The binder covers a largely nonpolar surface of a bacterial MPN domain-containing protein. Helices near the target's N-terminus form one side, strands form the floor, and the C-terminal tail runs along the other side, with charged residues around the rim. All structures and outcomes described here are predictions from a structural model, plausible but untested by experiment.

Target sequence: MKWNNVRSDIRALSLGSIASNWSAFDVLELLNFTQHEPIVLFGGLVRKAISEHLSTKNVELGGLLLGNVISNKDLIDGIVAIKITQAVPSQTFKSSCVSLSMDANVWQDANIHGDATNFVVGWYHSHPNLGAFFSGTDRSTQKNFFTNSYSLGLVVDPIRKEERWFRGSESVELSADNILRTIDGLALV

Starting binder, a three-helix miniprotein of 66 residues: MTMGELLRGARRVRDREEAEELYRQVAEVVEAAKDLDPRTAAAVKFLGEIVVALARRRLEEVERRR

Computed backbone of the complex, before any changes:
Amino acid sequence: MKWNNVRSDIRALSLGSIASNWSAFDVLELLNFTQHEPIVLFGGLVRKAISEHLSTKNVELGGLLLGNVISNKDLIDGIVAIKITQAVPSQTFKSSCVSLSMDANVWQDANIHGDATNFVVGWYHSHPNLGAFFSGTDRSTQKNFFTNSYSLGLVVDPIRKEERWFRGSESVELSADNILRTIDGLALV
Amino acid sequence: MTMGELLRGARRVRDREEAEELYRQVAEVVEAAKDLDPRTAAAVKFLGEIVVALARRRLEEVERRR
């Protein structure tokens, strides 16, 4: 039994269950912002945690992304937005192969922190001074371990200050326009 | 005011005063939903975060062009 797919049954929040006050035009307006790809909310505390982790050494480092998802059954992919709430660094991530370097401990830590509204939504890793590209190995990792339509792949070059985002088992690249940087402490009070 | 109306308003933000008013209105909608079931309240908050983030991006674009 493979440990890396134990949480495939985690459920997205349904837009249909909460959008009784939304018109079809409101949904279309949201989709027009995203060019029919999901919005990604990338919070300030998560950004800081990832930046600090990836800058500890000039080698490939990585981990998991936790968060939640809003879905809508009327969309092609069904995914409206993906919120990233936490980064879980891998202590055993190796520079030579990210997919074989993540072990049961990082997935177990993600499961301890995960619940119906906070579950694995993707992974991140660094390419120090090589540029933020998604290698063939990265695409294989995405295809084998991050197979949900909402599963994100984030690659960062912390030296060149570059990042690129990919989604789903086929590693479709998301535009930077789909990535909304939020302030975690923004009071909605 | 509905979250959908606020989403449309986020695209039309022209200055910081309008953005801050929109943030207050989003907060009111989220607060009004807090006593609903937990999943609904979480999703309304999630939508509110989207609206605020879009308004902030719009404000940054407007301020950059000044």

## Variant 1

The swaps are Leu7→Val + Val26→Tyr + Ala43→Leu + Phe46→Trp. In the binder, helix 1's Leu7 touches target Trp22, Glu29, Leu30 and Phe33, while helix 2's Val26 has no steady partner. On helix 3, Ala43 meets target Leu13 and Ile18, and Phe46 lies across the strands, including Asn68, Ile70 and Lys83.

The variant comes out far behind in the prediction, with no reliable placement on the target. Enlarging two interface residues may crowd the fit, but no swap can be singled out.

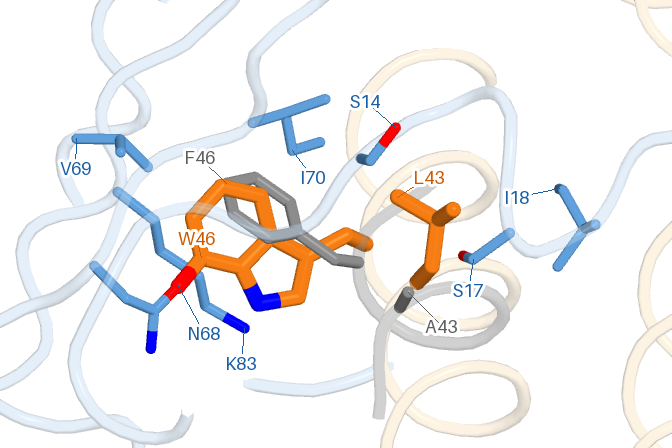
Phe46→Trp and Ala43→Leu near target Ile18, Asn68, Ile70 and Lys83, with old side chains gray, new ones orange and target residues blue. Throughout, dashed lines are the polar contacts of just the one model drawn; the description keeps to bonds found in a majority of the models.

## Variant 2

This variant carries Arg8→His + Arg11→Gln + Ala43→Thr + Glu49→Asp. Binder Arg8, Arg11 and Glu49 form salt bridges with target Asp26, Glu29 and Lys83 respectively, and Ala43 sits against target Leu13 and Ile18.

A large predicted loss follows, and the binding arrangement is uncertain. Shorter or uncharged replacements plausibly weaken all three bridges at once.

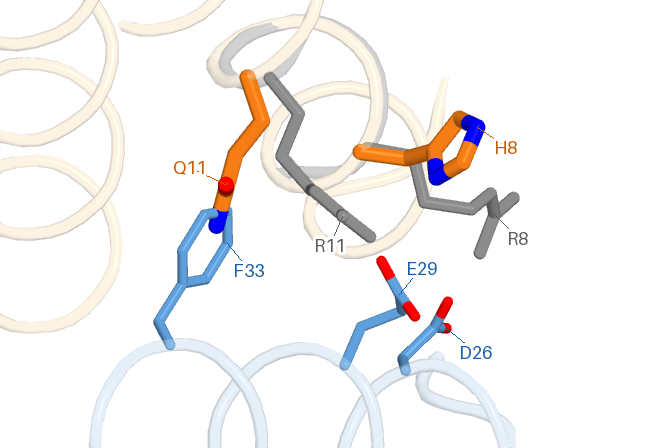
Arg8→His and Arg11→Gln, laid onto the earlier design's pose, beside target Asp26, Glu29 and Phe33.

## Variant 3

Tyr23→His changes a helix 2 residue that has no steady contact with the target.

It is predicted to bind more tightly and becomes the best design so far. His23 hydrogen-bonds to the backbone of target Leu186 and touches Leu188. Binder Glu49, Val52 and Arg56 also gain contacts along the target's tail, although Leu7 leaves target Phe33. The smaller ring, with its hydrogen-bonding nitrogens, probably helps hold the tail in place.

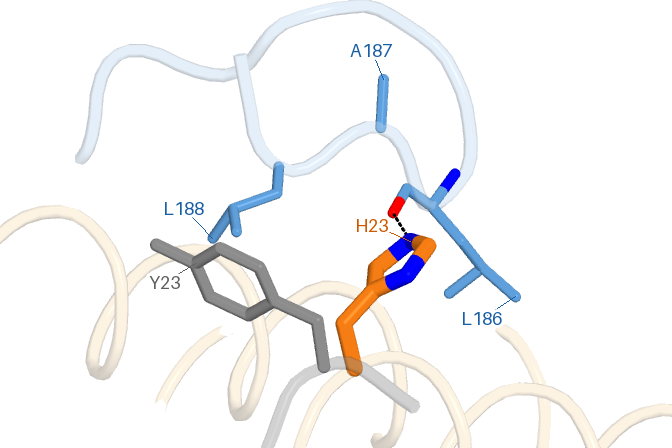
Tyr23→His beside target Leu186, Ala187 and Leu188.

## Variant 4

Thr40→Val replaces a hydroxyl with a methyl on helix 3, where the threonine rests against target Ile18.

The swap is expected to hurt badly. Valine still touches Ile18, so the contacts do not explain the loss. The hydroxyl may matter for solvation or local structure.

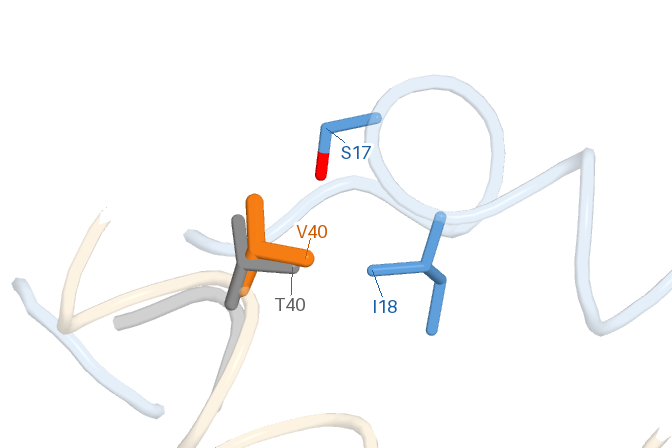
Thr40→Val beside target Ser17 and Ile18.

## Variant 5

Here the swaps are Arg8→Ala + Glu20→Asp + Ile50→Phe + Arg56→Leu. Binder Arg8 pairs with target Asp26, Glu20 grazes Leu188, and Ile50 meets Leu41 in the floor. Binder Arg56 hydrogen-bonds to the backbone of target Arg181 and touches Ile183 and Leu188.

The prediction puts this variant far behind, without a trustworthy complex. Losing the polar links of two arginines could be responsible, as could forcing a ring against the floor.

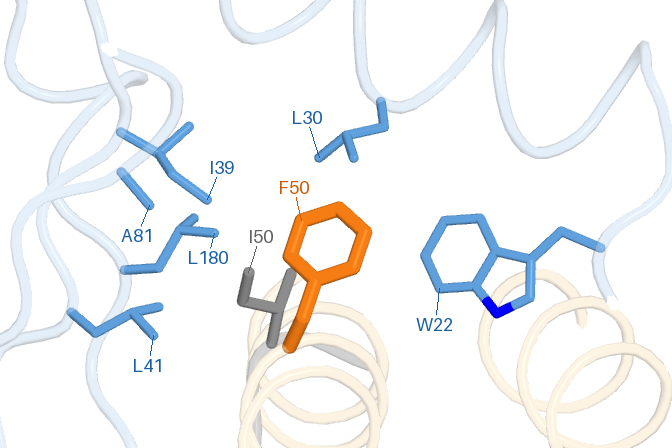
Ile50→Phe among target Trp22, Leu30, Ile39, Leu41 and Leu180.

## Variant 6

Val29→Leu + Ala42→Thr + Phe46→Gln + Leu47→Met mainly alters helix 3. Binder Val29 has no steady partner, Ala42 brushes target Leu13, Phe46 covers the strands, and Leu47 nestles among target Leu15, Ile18, Trp22 and Ile70.

Binding is predicted to be much weaker, and the model cannot place the binder with confidence. A polar amide beside a more flexible side chain may loosen the nonpolar center of the interface.

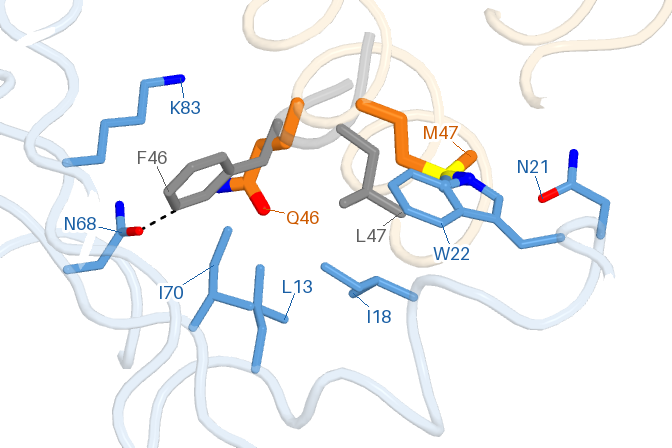
Phe46→Gln and Leu47→Met near target Ile18, Trp22, Asn68, Ile70 and Lys83.

## Variant 7

The swaps Pro38→Asn + Phe46→Arg + Ile50→Tyr + Arg56→Leu all fall on helix 3. Binder Pro38 has no steady contact, Phe46 and Ile50 share target Leu41, and Arg56 holds the backbone of target Arg181.

The result is a large predicted loss with no dependable binding arrangement. Possible causes include a positive charge near target Lys83, a bulky tyrosine against the floor and the missing hydrogen-bond donor at binder position 56.

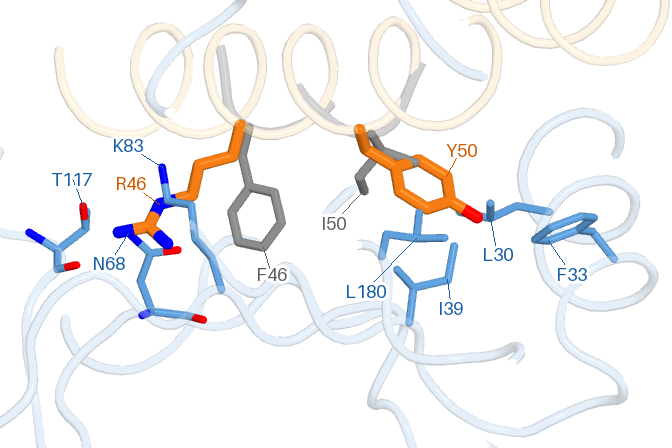
Phe46→Arg and Ile50→Tyr, laid onto the earlier design's pose, near target Phe33, Ile39, Asn68 and Lys83.

## Variant 8

Glu20→Asp shortens a helix 2 side chain that only skims target Leu188.

This variant comes out behind in the prediction. Asp20 makes no steady contact, binder His23 loses its hydrogen bond to target Leu186, and binder Glu49 and Val52 each lose a tail contact. Glutamate's extra reach, or its stronger preference for helices, may support the site that holds the tail.

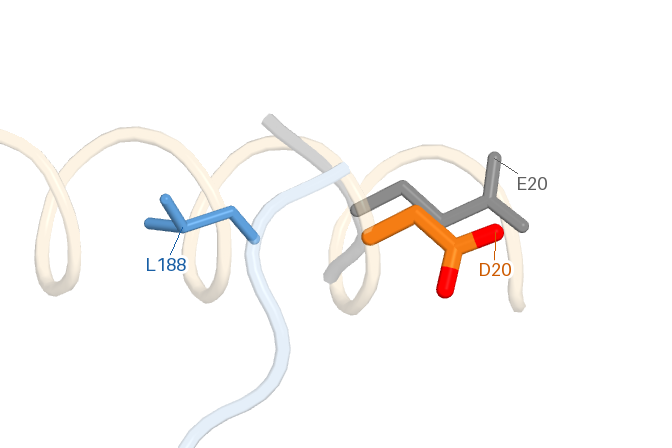
Glu20→Asp beside target Leu188.

## Variant 9

This variant combines Gly4→Arg + Ala19→Phe + Phe46→Tyr + Arg56→Phe. Binder Gly4 and Ala19 lightly touch target Asp26 and Leu188 respectively. Phe46 spans the strands, and Arg56 bonds to the backbone of target Arg181.

Together the swaps are expected to hurt considerably, and the binder shifts on the target. Arg4 gains a salt bridge with target Asp26, Phe19 reaches Leu186, and Tyr46 hydrogen-bonds to Asn68. However, Tyr46 covers less of the floor and Phe56 lacks the backbone bond. The new links apparently fail to make up for the disturbed fit.

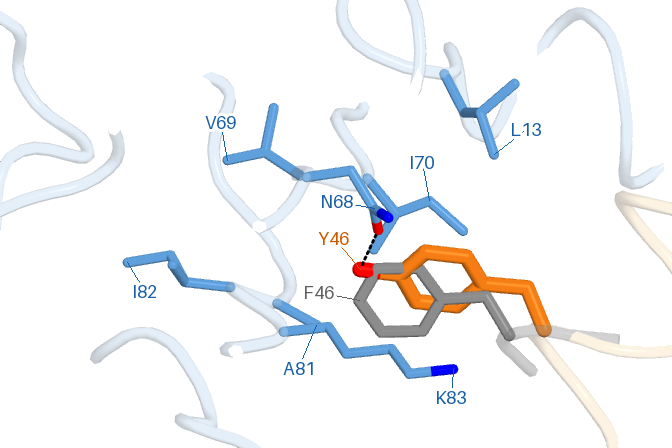
Phe46→Tyr over target Asn68, Ile70, Ala81 and Lys83.

## Variant 10

The swaps are Arg14→Glu + Ala19→Leu + Pro38→Glu + Ala43→Thr. Binder Arg14, in a loop, and Pro38 have no steady partners. Ala19 grazes target Leu188, and Ala43 touches Leu13 and Ile18.

Much weaker binding is predicted. Thr43 keeps only target Ile18, the other new residues make no steady contact, and binder His23, Val30 and Glu49 each lose a tail contact. Added negative charge or the loss of proline might act indirectly, but the cause is unresolved.

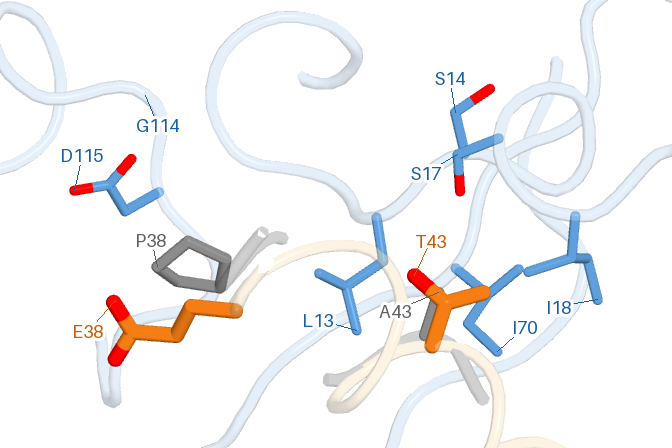
Ala43→Thr and Pro38→Glu with target Leu13, Ser14, Ile18 and Ile70.

## Variant 11

Phe46→Asn, made alone, replaces the ring that covers target Leu41, Asn68, Val69, Ile70, Ala81, Ile82 and Lys83.

The predicted loss is large. Asn46 hydrogen-bonds to target Asn68 and Lys83 but otherwise touches only Ile70, and several tail contacts disappear. Hydrogen bonds that water could also supply seem a poor trade for broad nonpolar cover.

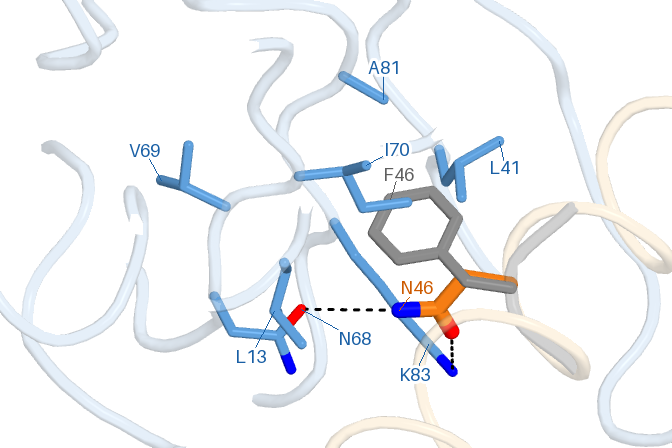
Phe46→Asn over target Leu41, Asn68, Ile70 and Lys83.

## Variant 12

Ala43→Tyr + Glu49→Asn + Ala53→Trp + Arg57→Trp runs along helix 3. Binder Ala43 meets target Leu13 and Ile18, Glu49 pairs with Lys83, and Ala53 touches Leu180. Binder Arg57 hydrogen-bonds to the backbone of target Asp177 and Ile179.

The variant falls far behind in the prediction and has no reliable placement. Three large rings probably overfill the interface, while the salt bridge is also sacrificed.

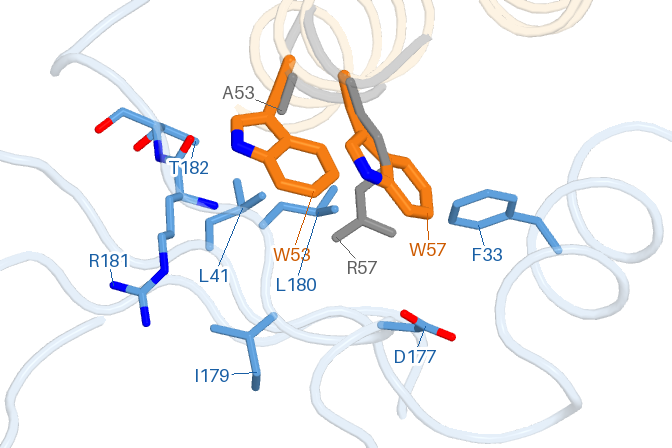
Arg57→Trp and Ala53→Trp, laid onto the earlier design's pose, near target Phe33, Asp177, Ile179 and Leu180.

## Variant 13

The swaps are Leu7→Phe + Val30→Ile + Phe46→Met + Arg65→Ala. Binder Leu7 now touches target Trp22 and Leu30, Val30 meets Leu186, Phe46 lies across the strands, and Arg65 has no steady partner.

The set brings a predicted gain and is carried forward. Phe7 reaches target Glu29, Leu30 and Phe33, Ile30 keeps Leu186, and Met46 preserves most of the floor contacts. Binder Arg12 gains a salt bridge with target Glu29, though binder Glu5 comes near the like-charged Asp26. Methionine probably fits because it is long, pliable and nonpolar, but the credit cannot be divided among the swaps.

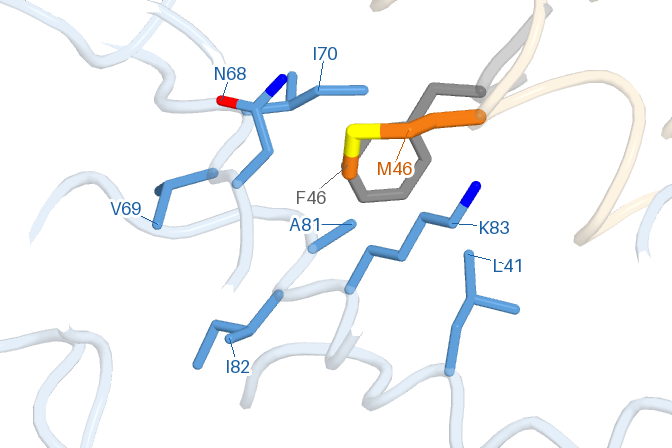
Phe46→Met over target Asn68, Val69, Ile70, Ala81 and Lys83.

## Variant 14

Ala19→Leu + Ala27→Val + Arg39→Glu + Ala43→Thr alters helices 2 and 3. In the best design so far, Ala19 touches target Leu188, Ala27 has no steady partner, and Ala43 meets target Leu13, Ile18 and Ile70. Binder Arg39 hydrogen-bonds to the backbone of target Ile10, Arg11 and Ala12.

This variant comes out ahead in the prediction and becomes the best design so far. Glu39 bonds to the backbone of target Ser14 and touches Ser17, and Thr43 meets Ile18 and Ile70. Leu19 keeps target Leu188, while Val27 brushes Leu186. Glutamate may suit this spot because it can accept a hydrogen bond from a backbone NH. Leu19 and Thr43 also appear in variant 10, so their effect may depend on the accompanying residues.

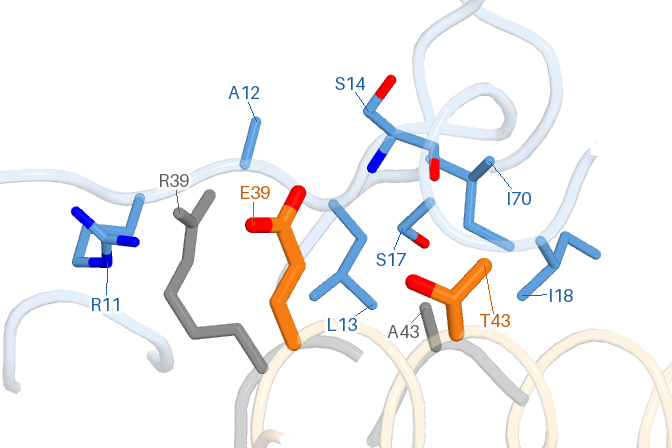
Arg39→Glu and Ala43→Thr near target Arg11, Ser14, Ser17, Ile18 and Ile70.

## Variant 15

Thr43→Tyr puts a ring where the binder's threonine touches target Ile18 and Ile70.

It is predicted to bind far more weakly. Tyr43 adds contacts with target Leu13 and Leu15, but binder Leu47 loses Leu15. The ring likely crowds a site better suited to a small residue.

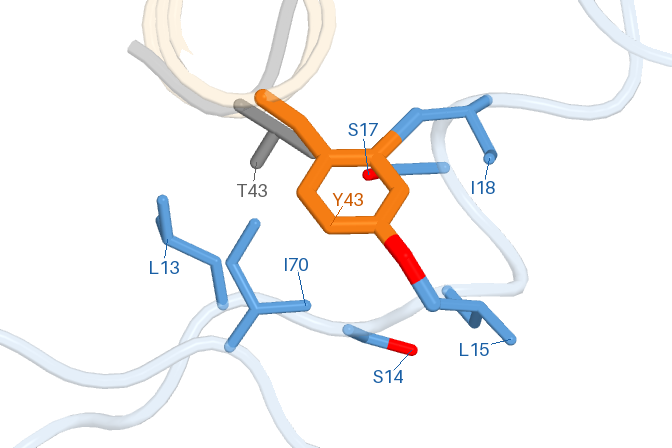
Thr43→Tyr among target Leu13, Leu15, Ile18 and Ile70.

## Variant 16

Arg57→Ile changes the helix 3 residue that hydrogen-bonds to the backbone of target Asp177.

A large predicted loss results. Ile57 only grazes target Leu180, and the backbone bond is gone. A short nonpolar side chain presumably cannot replace arginine's reach and hydrogen-bond donors.

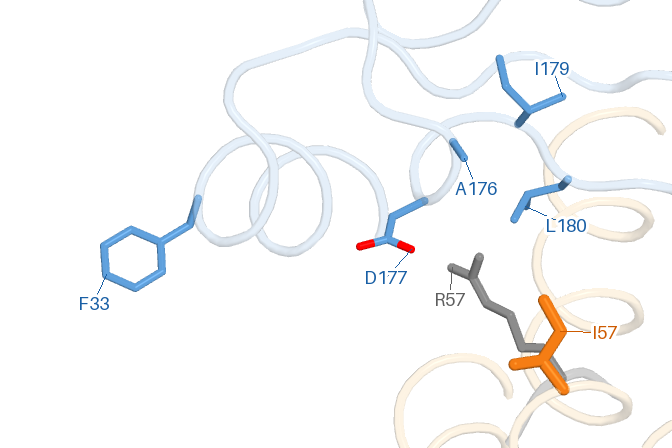
Arg57→Ile near target Phe33, Asp177, Ile179 and Leu180.

## What the predictions favor

The best design overall is variant 14, which also carries the swaps of variants 3 and 13. It comes out far ahead of the start in the prediction, with a confidently modelled interface.

Final sequence: MTMGELFRGARRVRDREELEELHRQVVEVIEAAKDLDPETAATVKMLGEIVVALARRRLEEVERAR

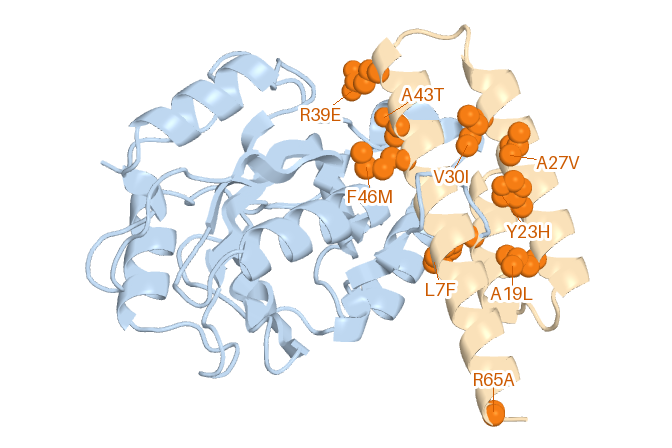
The final complex, with the target pale blue, the binder pale orange and side chains that differ from the start as orange spheres.

The predictions favor a nonpolar center on helix 3. Binder position 46 suits methionine or phenylalanine over the target's strands, position 47 keeps leucine against target Ile18 and Trp22, and position 50 keeps isoleucine against Leu41. Small residues flank them: threonine at 40, threonine or alanine at 43, and alanine at 53. On helix 1, phenylalanine or leucine at position 7 covers target Trp22 and Leu30.

At the rim, the favored design pairs binder Arg8, Arg11 and Glu49 with target Asp26, Glu29 and Lys83. Binder His23, Glu39, Arg56 and Arg57 hydrogen-bond to the target's backbone, and binder Leu19, Ile30 and Val52 line its tail.

The clearest things to avoid come from single swaps: valine at binder position 40, tyrosine at 43, asparagine at 46, isoleucine at 57 and, less severely, aspartate at 20. Rings at 50 or 53 and loss of the rim's salt bridges are also suspect, though they are tested only in combination.